The target was the TRAM domain of RimO, the ribosomal protein uS12 methylthiotransferase, from Pseudomonas fluorescens. The site was a stretch of strands and loops rich in aspartate and glutamate, with aromatic side chains set among the acids.

Target sequence: QLRIGREIEVLVDEVDEQGAVGRCFFDAPEIDGNVFIDNGSNLKPGDKVWCKVTDADEYDLWAEQI

The binder was an antibody Fv, starting from: VH: QVQLVQSGAEVKKPGSSVKVSCKASGGSISSSRISWVRQAPGQGLEWMGWIKRLYGTINYAQKFQGRVIITADESSNTAYMELNSLKSEDTAVYYCAKLSPRRDEEDPGHTIYSLDIWGQGTMVTVSS VL: DIVLTQTPLSLPVSLGDQASISCRSSQSLPEKIAKELRHWYLQKPGQSPKLLIYKGSTRASGVPDRFSGSGSGTDFTLKISRVEAEDLGVYFCSQLNLRLRLTFGAGTKLELK

Folding the sequences together gives this model.
């Protein structure tokens, strides 16, 4: 799948000093892992944010806030 | 099963550079993160960085930023680590290791990230 | 970057002893993924490191059940219920951050008294 550079909406699950982890907000069965948000420490659980995918593997995505 | 085989030991002078190779067999390196870790004699493990060739993503440890260049060549299925401006403190064994995700069989919603496959190590000695 | 403080640095034992090694992270990780990013490695003399315990508590293939791992918050622990000669070597804790940047503890040398 073409994932790098894609813009996705992420539902934030948890936040700490290093960033945030969430999941893709829209109903996309092919994305069933975590989305890790770089510098997402300003976010709160439950936030919905648009992100741009910067890295991926078989299960998870890495992204940054737009 | 993937195996990682590294280039042979090297002796270098201060100020020079070294380029260590890490050839994989039994699977492609382009979709994996190949990590480099070094160990000075009698010391602990020190992560240097990794590359994921498929997406061109690279991550360097802060200590080595500006001195290390990590690359990979898909056609030869080989990763490389080049360390520039060598000092005696860079004398160490340099390992490549594969950082791959896998689903946890007991908990399919979780992904495990670990260095489960290591090369044999390459001794680099920096001396006058 | 994350700093791992591993204690003790040297652990002299007699065969058959229990051994306990602690690791403390300078930074927390999100709770849902913290276990998946914390591991233990064993390096026997003259060998490359090998994965011993992954996701905090699960033994890698071929690791005897006398090895166990646990953790809570920023602290995680490796225990050996009865040390055998084949267990001697240097143990390293590790943690990845959310960008998969690795940190290792300084190592604990498990050695005979």
């Amino acid at each position: 799948q073409l994932r790098i550079g894609r813009e996705i909406e992420v539902l934030v699950d948890e936040v700490d000093e290093q960033g945030a982890v969430g999941r893709c907000f829209f109903d996309a069965p092919e994305i069933d892992g975590n989305v890790f948000i770089d510098n997402g420490s300003n976010l709160k659980p439950g936030d919905k944010v648009w992100c741009k995918v910067t890295d991926a593997d078989e299960y998870d995505l890495w992204a940054e806030q737009i | 099963q993937v195996q990682l085989v590294q280039s042979g030991a090297e002796v270098k002078k201060p100020g020079s550079s070294v380029k260590v190779s890490c050839k994989a067999s039994g699977g492609s390196i382009s979709s994996s993160r190949i990590s480099w870790v070094r160990q000075a004699p009698g010391q602990g493990l020190e992560w240097m960085g990794w590359i994921k060739r498929l997406y061109g993503t690279i991550n360097y440890a802060q200590k080595f930023q500006g001195r290390v260049i990590i690359t990979a060549d898909e056609s030869s299925n080989t990763a490389y680590m080049e360390l520039n401006s060598l000092k005696s403190e860079d004398t160490a064994v340099y390992y490549c290791a594969k950082l791959s995700p896998r689903r946890d069989e007991e908990d399919p919603g979780h992904t495990i990230y670990s260095l489960d496959i290591w090369g044999q190590g390459t001794m680099v000695t920096v001396s006058s | 970057d994350i700093v791992l403080t591993q204690t003790p640095l040297s652990l002299p034992v007699s065969l058959g002893d229990q051994a306990s090694i602690s690791c403390r992270s300078s930074q927390s990780l999100p709770e849902k993924i913290a276990k998946e990013l914390r591991h233990w490695y064993l390096q026997k003399p003259g060998q490359s490191p090998k994965l011993l315990i992954y996701k905090g508590s699960t033994r890698a293939s071929g690791v005897p059940d006398r090895f166990s791992g646990s953790g809570s918050g920023t602290d995680f622990t490796l225990k050996i219920s009865r040390v055998e000669a084949e267990d001697l070597g240097v143990y390293f804790c590790s943690q990845l951050n959310l960008r998969l940047r690795l940190t290792f503890g300084a190592g604990t040398k498990l050695e005979l008294k």

Numbering is sequential along each chain and follows no antibody scheme. The structures and effects described here are all computational: predictions, not assays, decided each outcome.

At the outset, the heavy chain covered target D55 through D60 and reached I4 and D32. The light chain lay over target E14, D16, Q18, F36 and D38, and both chains touched target W62. Each mutant was made from, and compared with, the best design so far, called the parent.

## Mutant 1: CDR-H1 and CDR-L1

With heavy-chain R33D and light-chain L29K, predicted engagement with the target remained about steady, and the parent was kept.

Heavy-chain R33 had formed salt bridges with target D55 and D57 and rested against W62. The aspartate gave these up and put a negative charge beside target D57. Its neighbours may have compensated, since heavy-chain K52 now paired with target D57 and heavy-chain R53 with target E58. Light-chain L29 had only grazed target D16, and the lysine found no lasting partner.

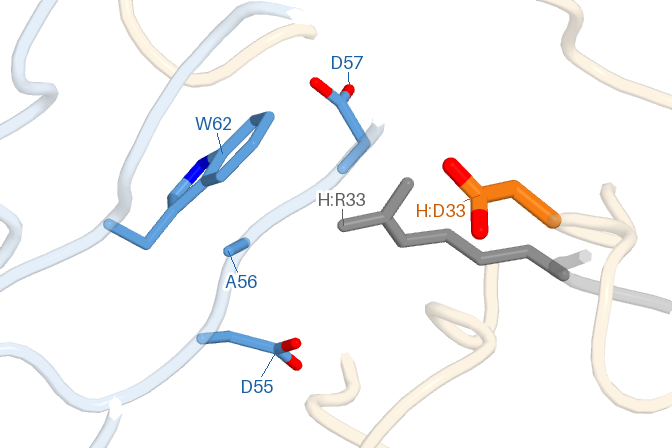
Heavy-chain R33D, with the old side chain in gray, the new one in orange, and target D55, A56, D57 and W62 in blue. Dashes in these pictures mark polar contacts in a single prediction; a bond that most other predictions lack is treated as absent in the text.

## Mutant 2: CDR-L1

The light-chain S28P/P30N mutant looked like a better binder than the parent in the prediction, and it became the new parent.

Light-chain P30 had lain against target E14, D16 and V21, whereas the asparagine hydrogen-bonded to E14. An amide can donate a hydrogen bond to a carboxylate, which proline cannot. The new proline at light-chain 28 made no stable contact where the serine had made only glancing ones, though it may have stiffened the loop. Either replacement could have been responsible.

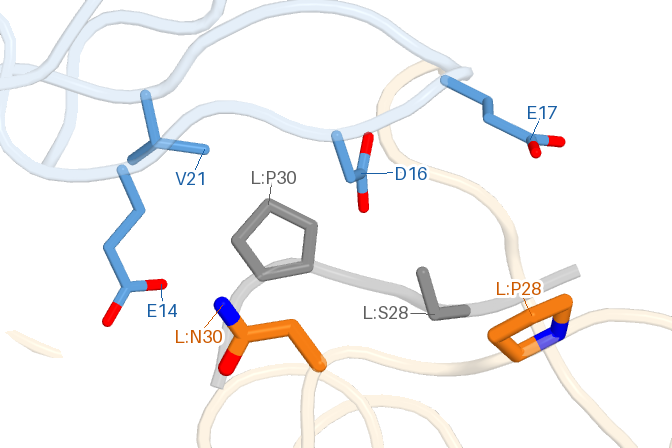
Light-chain P30N and S28P, shown with target E14, D16, E17 and V21.

## Mutant 3: CDR-L1 and CDR-L3

With light-chain K35L/L98R installed, the Fv was predicted to be a superior binder, and both replacements were carried forward.

Light-chain K35 had lacked a steady partner, while the leucine settled against target F36 and W62. At light-chain 98, arginine gave up leucine's packing on target G19 and F36 but added a salt bridge to D16, keeping the Q18 contact and the backbone hydrogen bond to W62. Light-chain N30 also gained a hydrogen bond to target D16. Both replacements made chemical sense, and this mutant could not separate them.

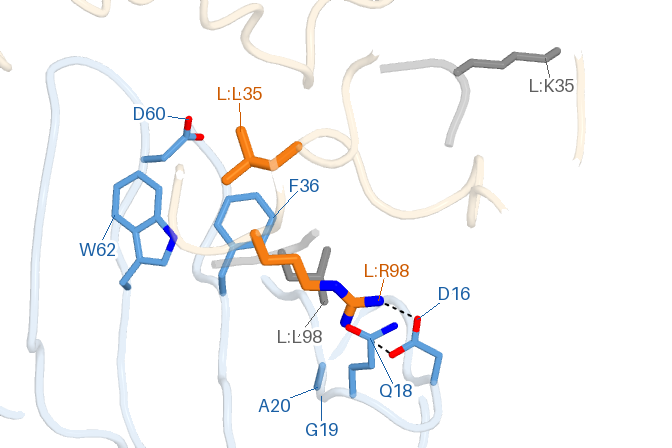
Light-chain L98R and K35L, shown with target D16, Q18, F36 and W62.

## Mutant 4: CDR-H2 and CDR-L1

For heavy-chain Y55L with light-chain L35I, the takeaway was that predicted binding deteriorated. The parent stayed.

Leucine at heavy-chain 55 still touched target I4 and A56, as the tyrosine had. Isoleucine at light-chain 35 kept target F36 but no longer reached W62. That was the visible loss, but it need not have been the cause: a leucine may simply have covered the I4 patch less well than a broad ring.

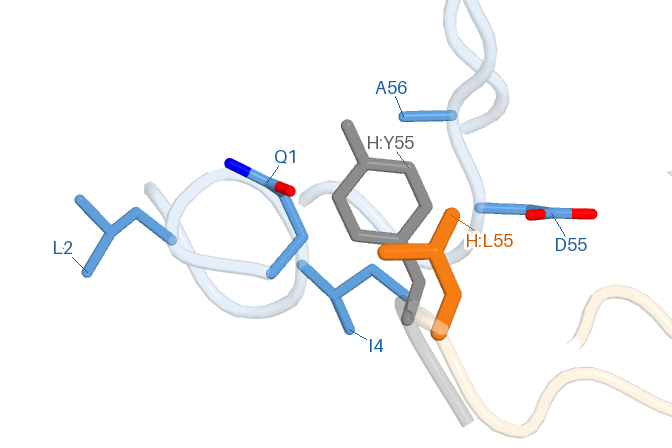
Heavy-chain Y55L, shown with target I4, D55 and A56.

## Mutant 5: CDR-H2, CDR-L1 and CDR-L3

With heavy-chain T57S and light-chain L35T/R98L, modelled engagement faded sharply, and the mutant was dropped.

Returning light-chain 98 to leucine restored packing on target G19 and F36 but removed the salt bridge to D16, which also lost its hydrogen bond from light-chain N30. Serine at heavy-chain 57 kept the hydrogen bond to target D55 without threonine's packing on I4 and D55, and light-chain T35 reached only target F36. Leaving D16 without those partners plausibly contributed.

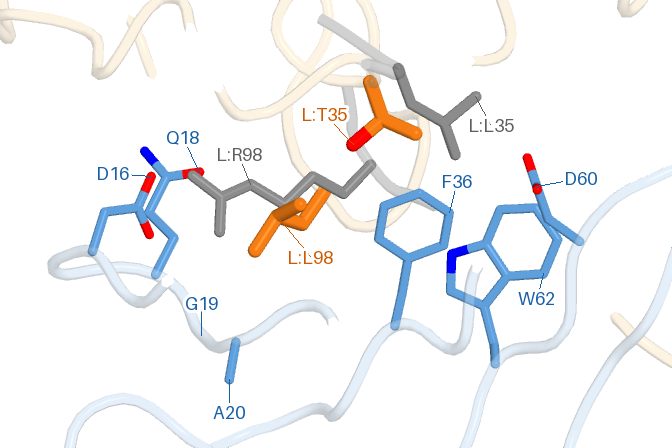
Light-chain R98L and L35T, shown with target D16, Q18, F36 and W62.

## Mutant 6: CDR-H3 and CDR-L1

The mutant carrying heavy-chain P101R/Y113F and light-chain K32S looked like a far worse binder in the prediction, and was set aside.

In the parent, heavy-chain P101 lay against target E58 and Y59, heavy-chain Y113 touched target D57 and hydrogen-bonded to D60, and light-chain K32 rested on target E14. The mutant could not be placed reliably, so its contacts could not be read. Losing the tyrosine hydroxyl or crowding the loop with arginine were possible causes, no more.

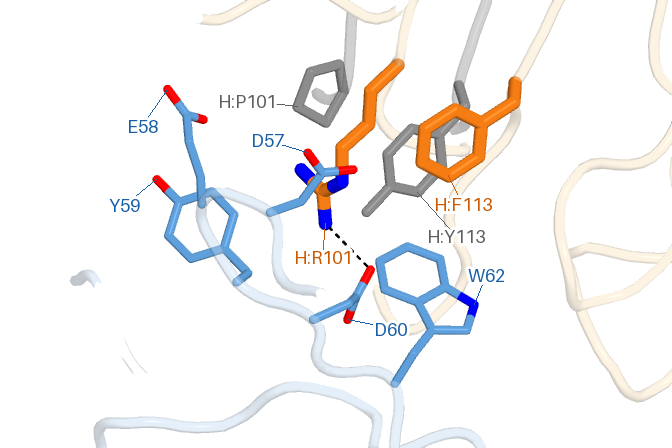
Heavy-chain P101R and Y113F, shown with target D57, E58, Y59 and D60.

## Mutant 7: CDR-H3 and CDR-L3

With heavy-chain R103V and light-chain L100M installed, the Fv was predicted to be an inferior binder, and neither was kept.

Heavy-chain R103 had held target D32 through a salt bridge and a hydrogen bond to its backbone, while lying against Y59. Valine preserved only the Y59 contact. Methionine at light-chain 100 met target W62 as leucine had. The cost may have come from lost charge pairing, including that of heavy-chain K52 with target D57, or from a subtler misfit of the methionine.

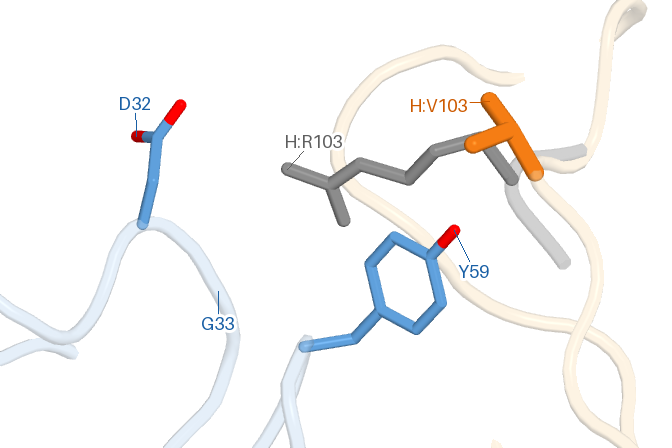
Heavy-chain R103V, shown with target D32, G33 and Y59.

## Mutant 8: CDR-H3 and CDR-L3

For heavy-chain R103L/Y113R with light-chain R98N, computed binding deteriorated greatly, and the parent stood.

Arginine at heavy-chain 113 formed salt bridges with target D57 and D60, which in isolation looked attractive. But heavy-chain L103 could only lean on target D32 and Y59, and light-chain N98 touched target E14 in place of D16, Q18 and W62. The whole Fv shifted. New charge pairs apparently did not make up for the arrangement that was lost.

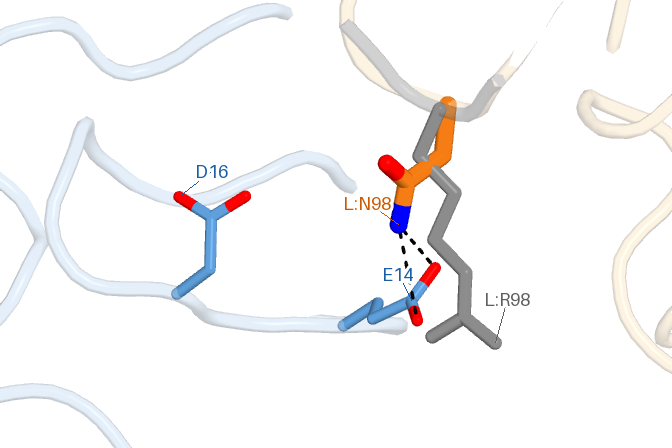
Light-chain R98N with target E14 and D16, the old binder superimposed on the new pose.

## Mutant 9: CDR-L1 and CDR-L3

The light-chain N30P/L35K/R98Y mutant's predicted engagement faded, so it went no further.

Light-chain 30 and 35 reverted to their starting residues, losing the hydrogen bond to target D16 and the packing on F36 and W62, respectively. Tyrosine at light-chain 98 seemed well accommodated, hydrogen-bonding to target D16 and lying against Q18 and F36. A neutral hydroxyl may have been a poorer partner for the acid than arginine, although the reversions confounded that comparison.

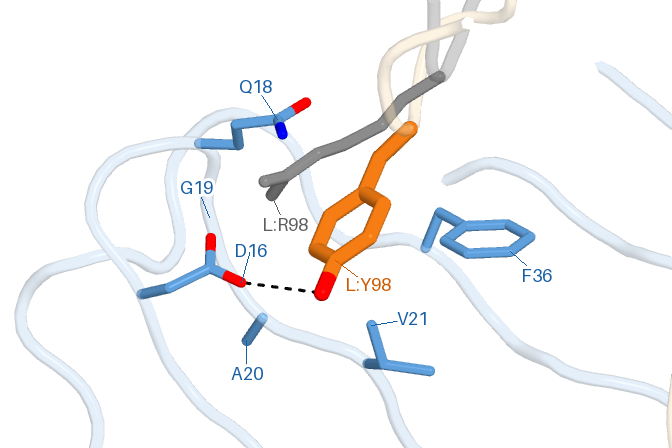
Light-chain R98Y, shown with target D16, Q18 and F36.

## Mutant 10: CDR-H3 and CDR-L1

Heavy-chain G109L with light-chain L35A looked like neither a better nor a worse binder in the model, and the parent remained.

Heavy-chain G109 had made a backbone hydrogen bond to target N34, whereas the leucine merely brushed D32 and N34. Alanine at light-chain 35 kept target F36 and lost W62. Both lost contacts therefore seemed dispensable, which shifted suspicion in mutant 4 toward heavy-chain Y55L, or toward the branched shape of the isoleucine.

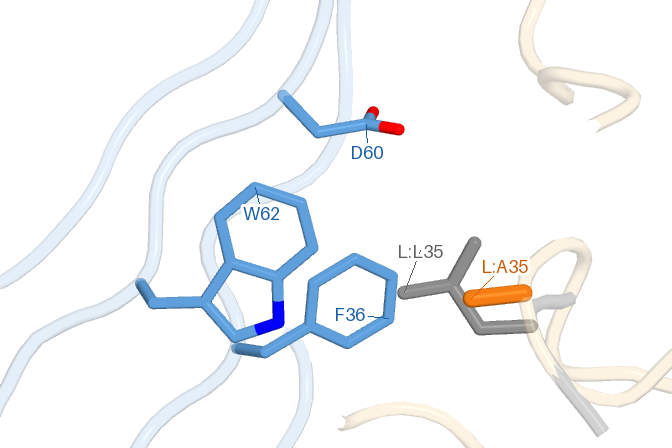
Light-chain L35A, shown with target F36, D60 and W62.

## Mutant 11: CDR-H2 and CDR-H3

With heavy-chain K52R/Y55I/G109T installed, the Fv was computed to be an inferior binder and was discarded.

At heavy-chain 52, arginine exchanged lysine's salt bridge with target D57 for simple packing and a hydrogen bond to the A56 backbone. Heavy-chain I55 touched target I4 but no longer A56, while heavy-chain T109 preserved the backbone bond to target N34. An aliphatic residue at heavy-chain 55 had again accompanied a decline, suggesting that the ring mattered.

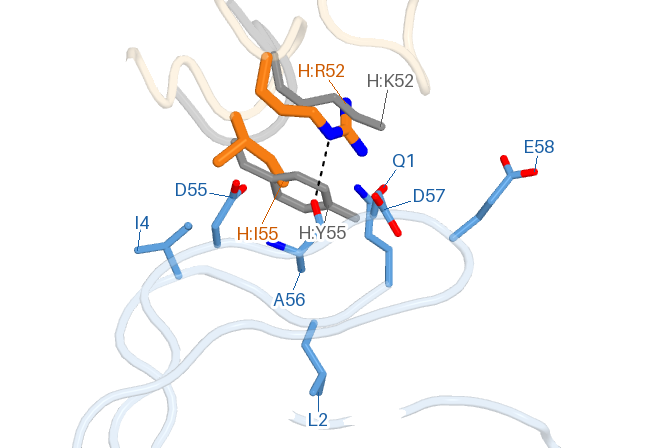
Heavy-chain Y55I and K52R, shown with target I4, A56 and D57.

## Mutant 12: CDR-H3 and CDR-L1

The takeaway for heavy-chain R103A/Y113H with light-chain L35V was a steep fall in predicted binding. Nothing was carried forward.

Alanine at heavy-chain 103 lost target D32 and scarcely reached Y59. Histidine at heavy-chain 113 hydrogen-bonded to target D57 instead of D60, and light-chain V35 kept target F36 without W62. Heavy-chain P101 also came away from target E58 and Y59, so the likeliest reading was a general loosening of CDR-H3 around that loop.

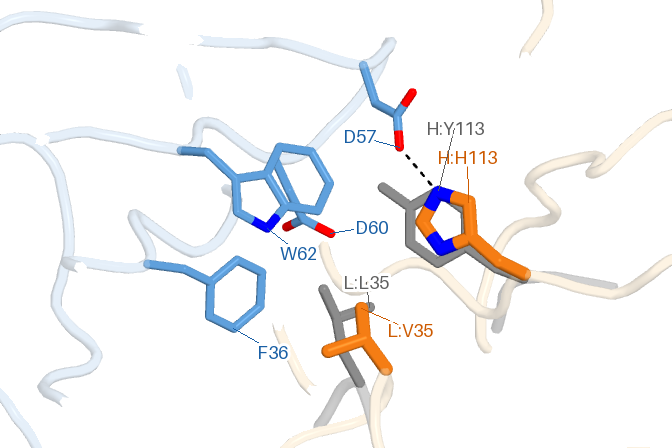
Light-chain L35V and heavy-chain Y113H, shown with target F36, D57, D60 and W62.

## Mutant 13: CDR-H3

The heavy-chain R103Y/T111W mutant's modelled engagement faded drastically, leaving the parent in place.

Both original residues had flanked target Y59, the arginine also pairing with D32 and the threonine hydrogen-bonding to D60. No trustworthy placement emerged for the mutant. The large rings may have been too bulky there, but there were no reliable contacts to check that against.

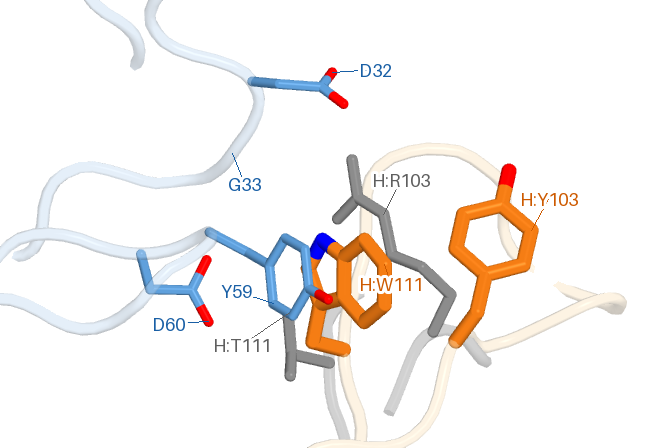
Heavy-chain T111W and R103Y, shown with target D32, Y59 and D60.

## Mutant 14: CDR-H3 and CDR-L3

Heavy-chain P101Y with light-chain R98H looked like a worse binder than the parent in the prediction, and was not retained.

Tyrosine at heavy-chain 101 kept the packing on target E58 and Y59 and added a hydrogen bond to E58, though heavy-chain T111 lost touch with target Y59. Histidine at light-chain 98 contacted target Q18 and F36 but made no salt bridge to D16. Being shorter and mostly neutral, it was probably a poor substitute for arginine.

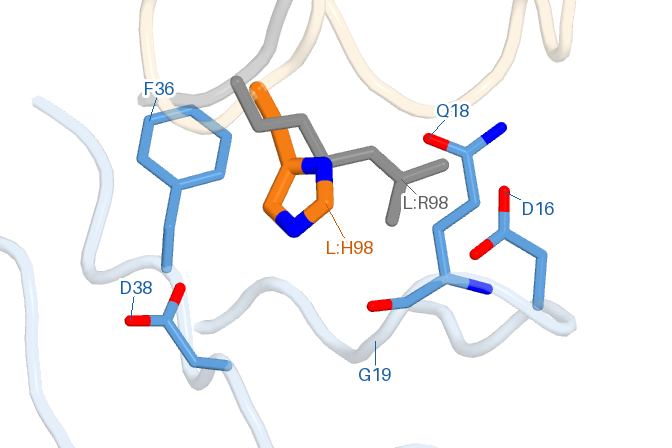
Light-chain R98H, shown with target D16, Q18 and F36.

## Mutant 15: CDR-H3, CDR-L1 and CDR-L3

With heavy-chain R103L and light-chain N30K/L100V installed, the Fv was predicted to be a much inferior binder, and the parent was kept.

Heavy-chain L103 retained target Y59 but lost D32. Light-chain K30 only skimmed target D16, where asparagine had made a hydrogen bond, so a complementary charge did not guarantee a pairing. Light-chain V100 still met target W62, with a shorter side chain. Several small losses may have added up.

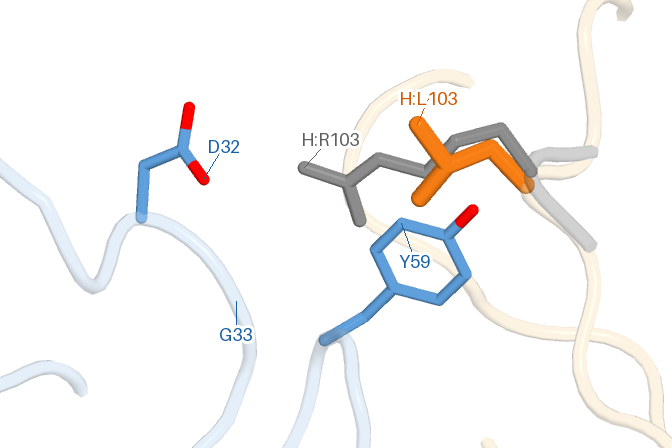
Heavy-chain R103L, shown with target D32, G33 and Y59.

## Mutant 16: CDR-H1, CDR-H2 and CDR-H3

For heavy-chain I34V/K52N/P101N, the takeaway was that predicted binding improved, and this mutant became the parent.

Asparagine at heavy-chain 52 traded the salt bridge with target D57 for hydrogen bonds to D55 and the A56 backbone. Heavy-chain N101 kept target Y59 and released E58, while heavy-chain 34 had no stable contact before or after. Nearby, heavy-chain R33 regained target W62, and heavy-chain Y113 its hydrogen bond to target D57. A short amide may have fitted this strand better than lysine, but no replacement was tested alone.

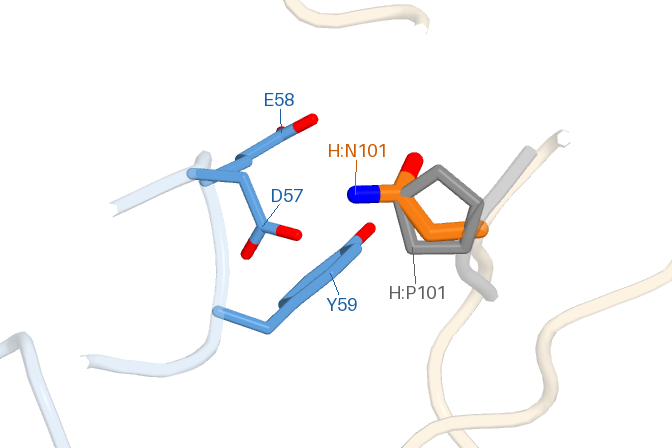
Heavy-chain P101N, shown with target D57, E58 and Y59.

## Mutant 17: CDR-H2 and CDR-H3

The heavy-chain Y55F/E105Y mutant's expected engagement remained about steady, and the parent was unchanged.

Phenylalanine at heavy-chain 55 covered target I4 and A56 as tyrosine had. Taken with the leucine and isoleucine mutants, this suggested that the ring was useful and the hydroxyl optional. Heavy-chain 105 had no lasting contact as either residue, and the backbone bond from heavy-chain G109 to target N34 disappeared without evident cost.

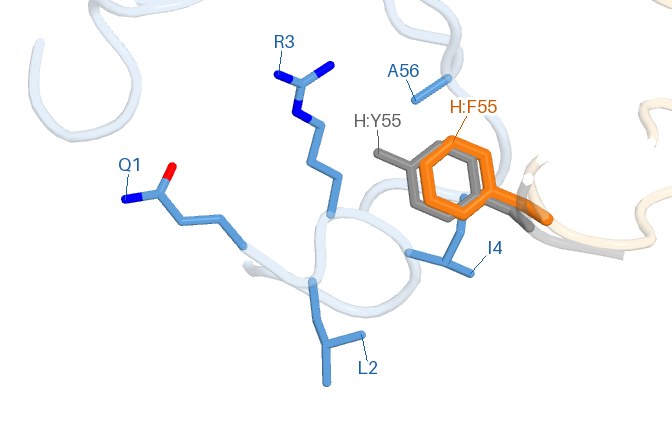
Heavy-chain Y55F, shown with target Q1, I4 and A56.

## Mutant 18: CDR-H3 and CDR-L1

Heavy-chain R103L with light-chain K32N/L35G looked like neither a better nor a worse binder in the model, so the parent stayed.

Heavy-chain L103 kept target Y59 but lost the salt bridge to D32. Light-chain N32 lost lysine's salt bridge to target E14, and light-chain G35 left target W62 and hardly reached F36. In return, heavy-chain Y113 met target W62 and light-chain E36 hydrogen-bonded to target Q18. The contacts did not readily explain such tolerance, but heavy-chain R103 was evidently not essential in this background.

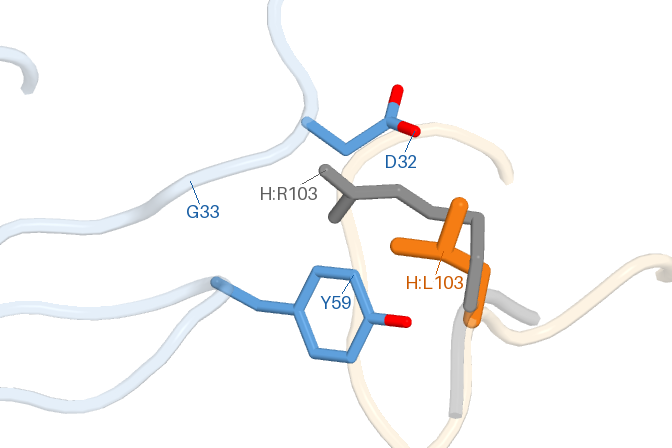
Heavy-chain R103L, shown with target D32, G33 and Y59.

## The best design and what the target favored

The best design was mutant 16, carrying heavy-chain I34V/K52N/P101N and light-chain S28P/P30N/K35L/L98R. It was predicted to bind far better than the start, with moderate confidence in the modelled interface.

Final sequence: VH: QVQLVQSGAEVKKPGSSVKVSCKASGGSISSSRVSWVRQAPGQGLEWMGWINRLYGTINYAQKFQGRVIITADESSNTAYMELNSLKSEDTAVYYCAKLSNRRDEEDPGHTIYSLDIWGQGTMVTVSS VL: DIVLTQTPLSLPVSLGDQASISCRSSQPLNEKIALELRHWYLQKPGQSPKLLIYKGSTRASGVPDRFSGSGSGTDFTLKISRVEAEDLGVYFCSQLNRRLRLTFGAGTKLELK

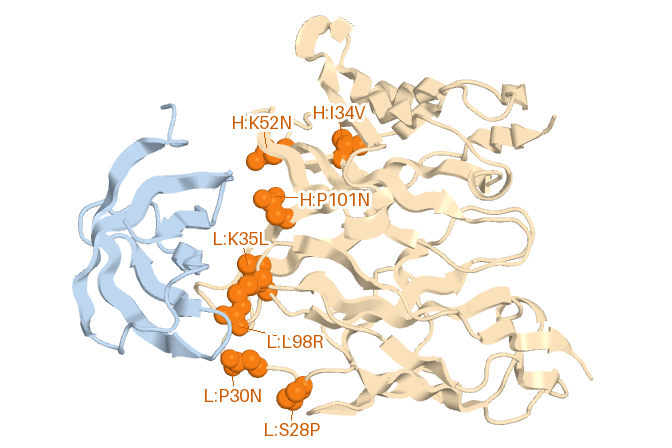
The final complex, with the target in pale blue, the binder in pale orange, and side chains that differ from the start as orange spheres.

The predictions favored well-placed hydrogen-bond donors and positive charges facing the target's acids, with packing on the aromatics between them. On the light-chain side, the clearest preference was for R98 and N30, both directed at target D16. Every mutant that replaced either fared worse, though always with other replacements present. Light-chain K32 and R99 paired with target E14 and D38, and light-chain L100 covered target W62. Light-chain 35 was less demanding, since mutants with alanine or glycine there held level.

On the heavy-chain side, the predictions favored an aromatic ring at 55 over target I4 and A56, short polar residues at 52 and 57 beside target D55, and T111 and Y113 as hydrogen-bond partners for target D60. Heavy-chain N101 and R103 lay against target Y59, with the arginine also reaching D32. That arginine was the safer choice, though it proved replaceable once, as did heavy-chain R33 opposite target D55 and D57.

The predictions argued against aliphatic residues at heavy-chain 55, replacing heavy-chain Y113, introducing large rings at heavy-chain 103 and 111 together, and taking the arginine away from target D16. They also gave no general reward for adding positive charge: even on this acidic surface, a lysine or arginine seemed useful only where it reached an acid without disturbing its neighbours.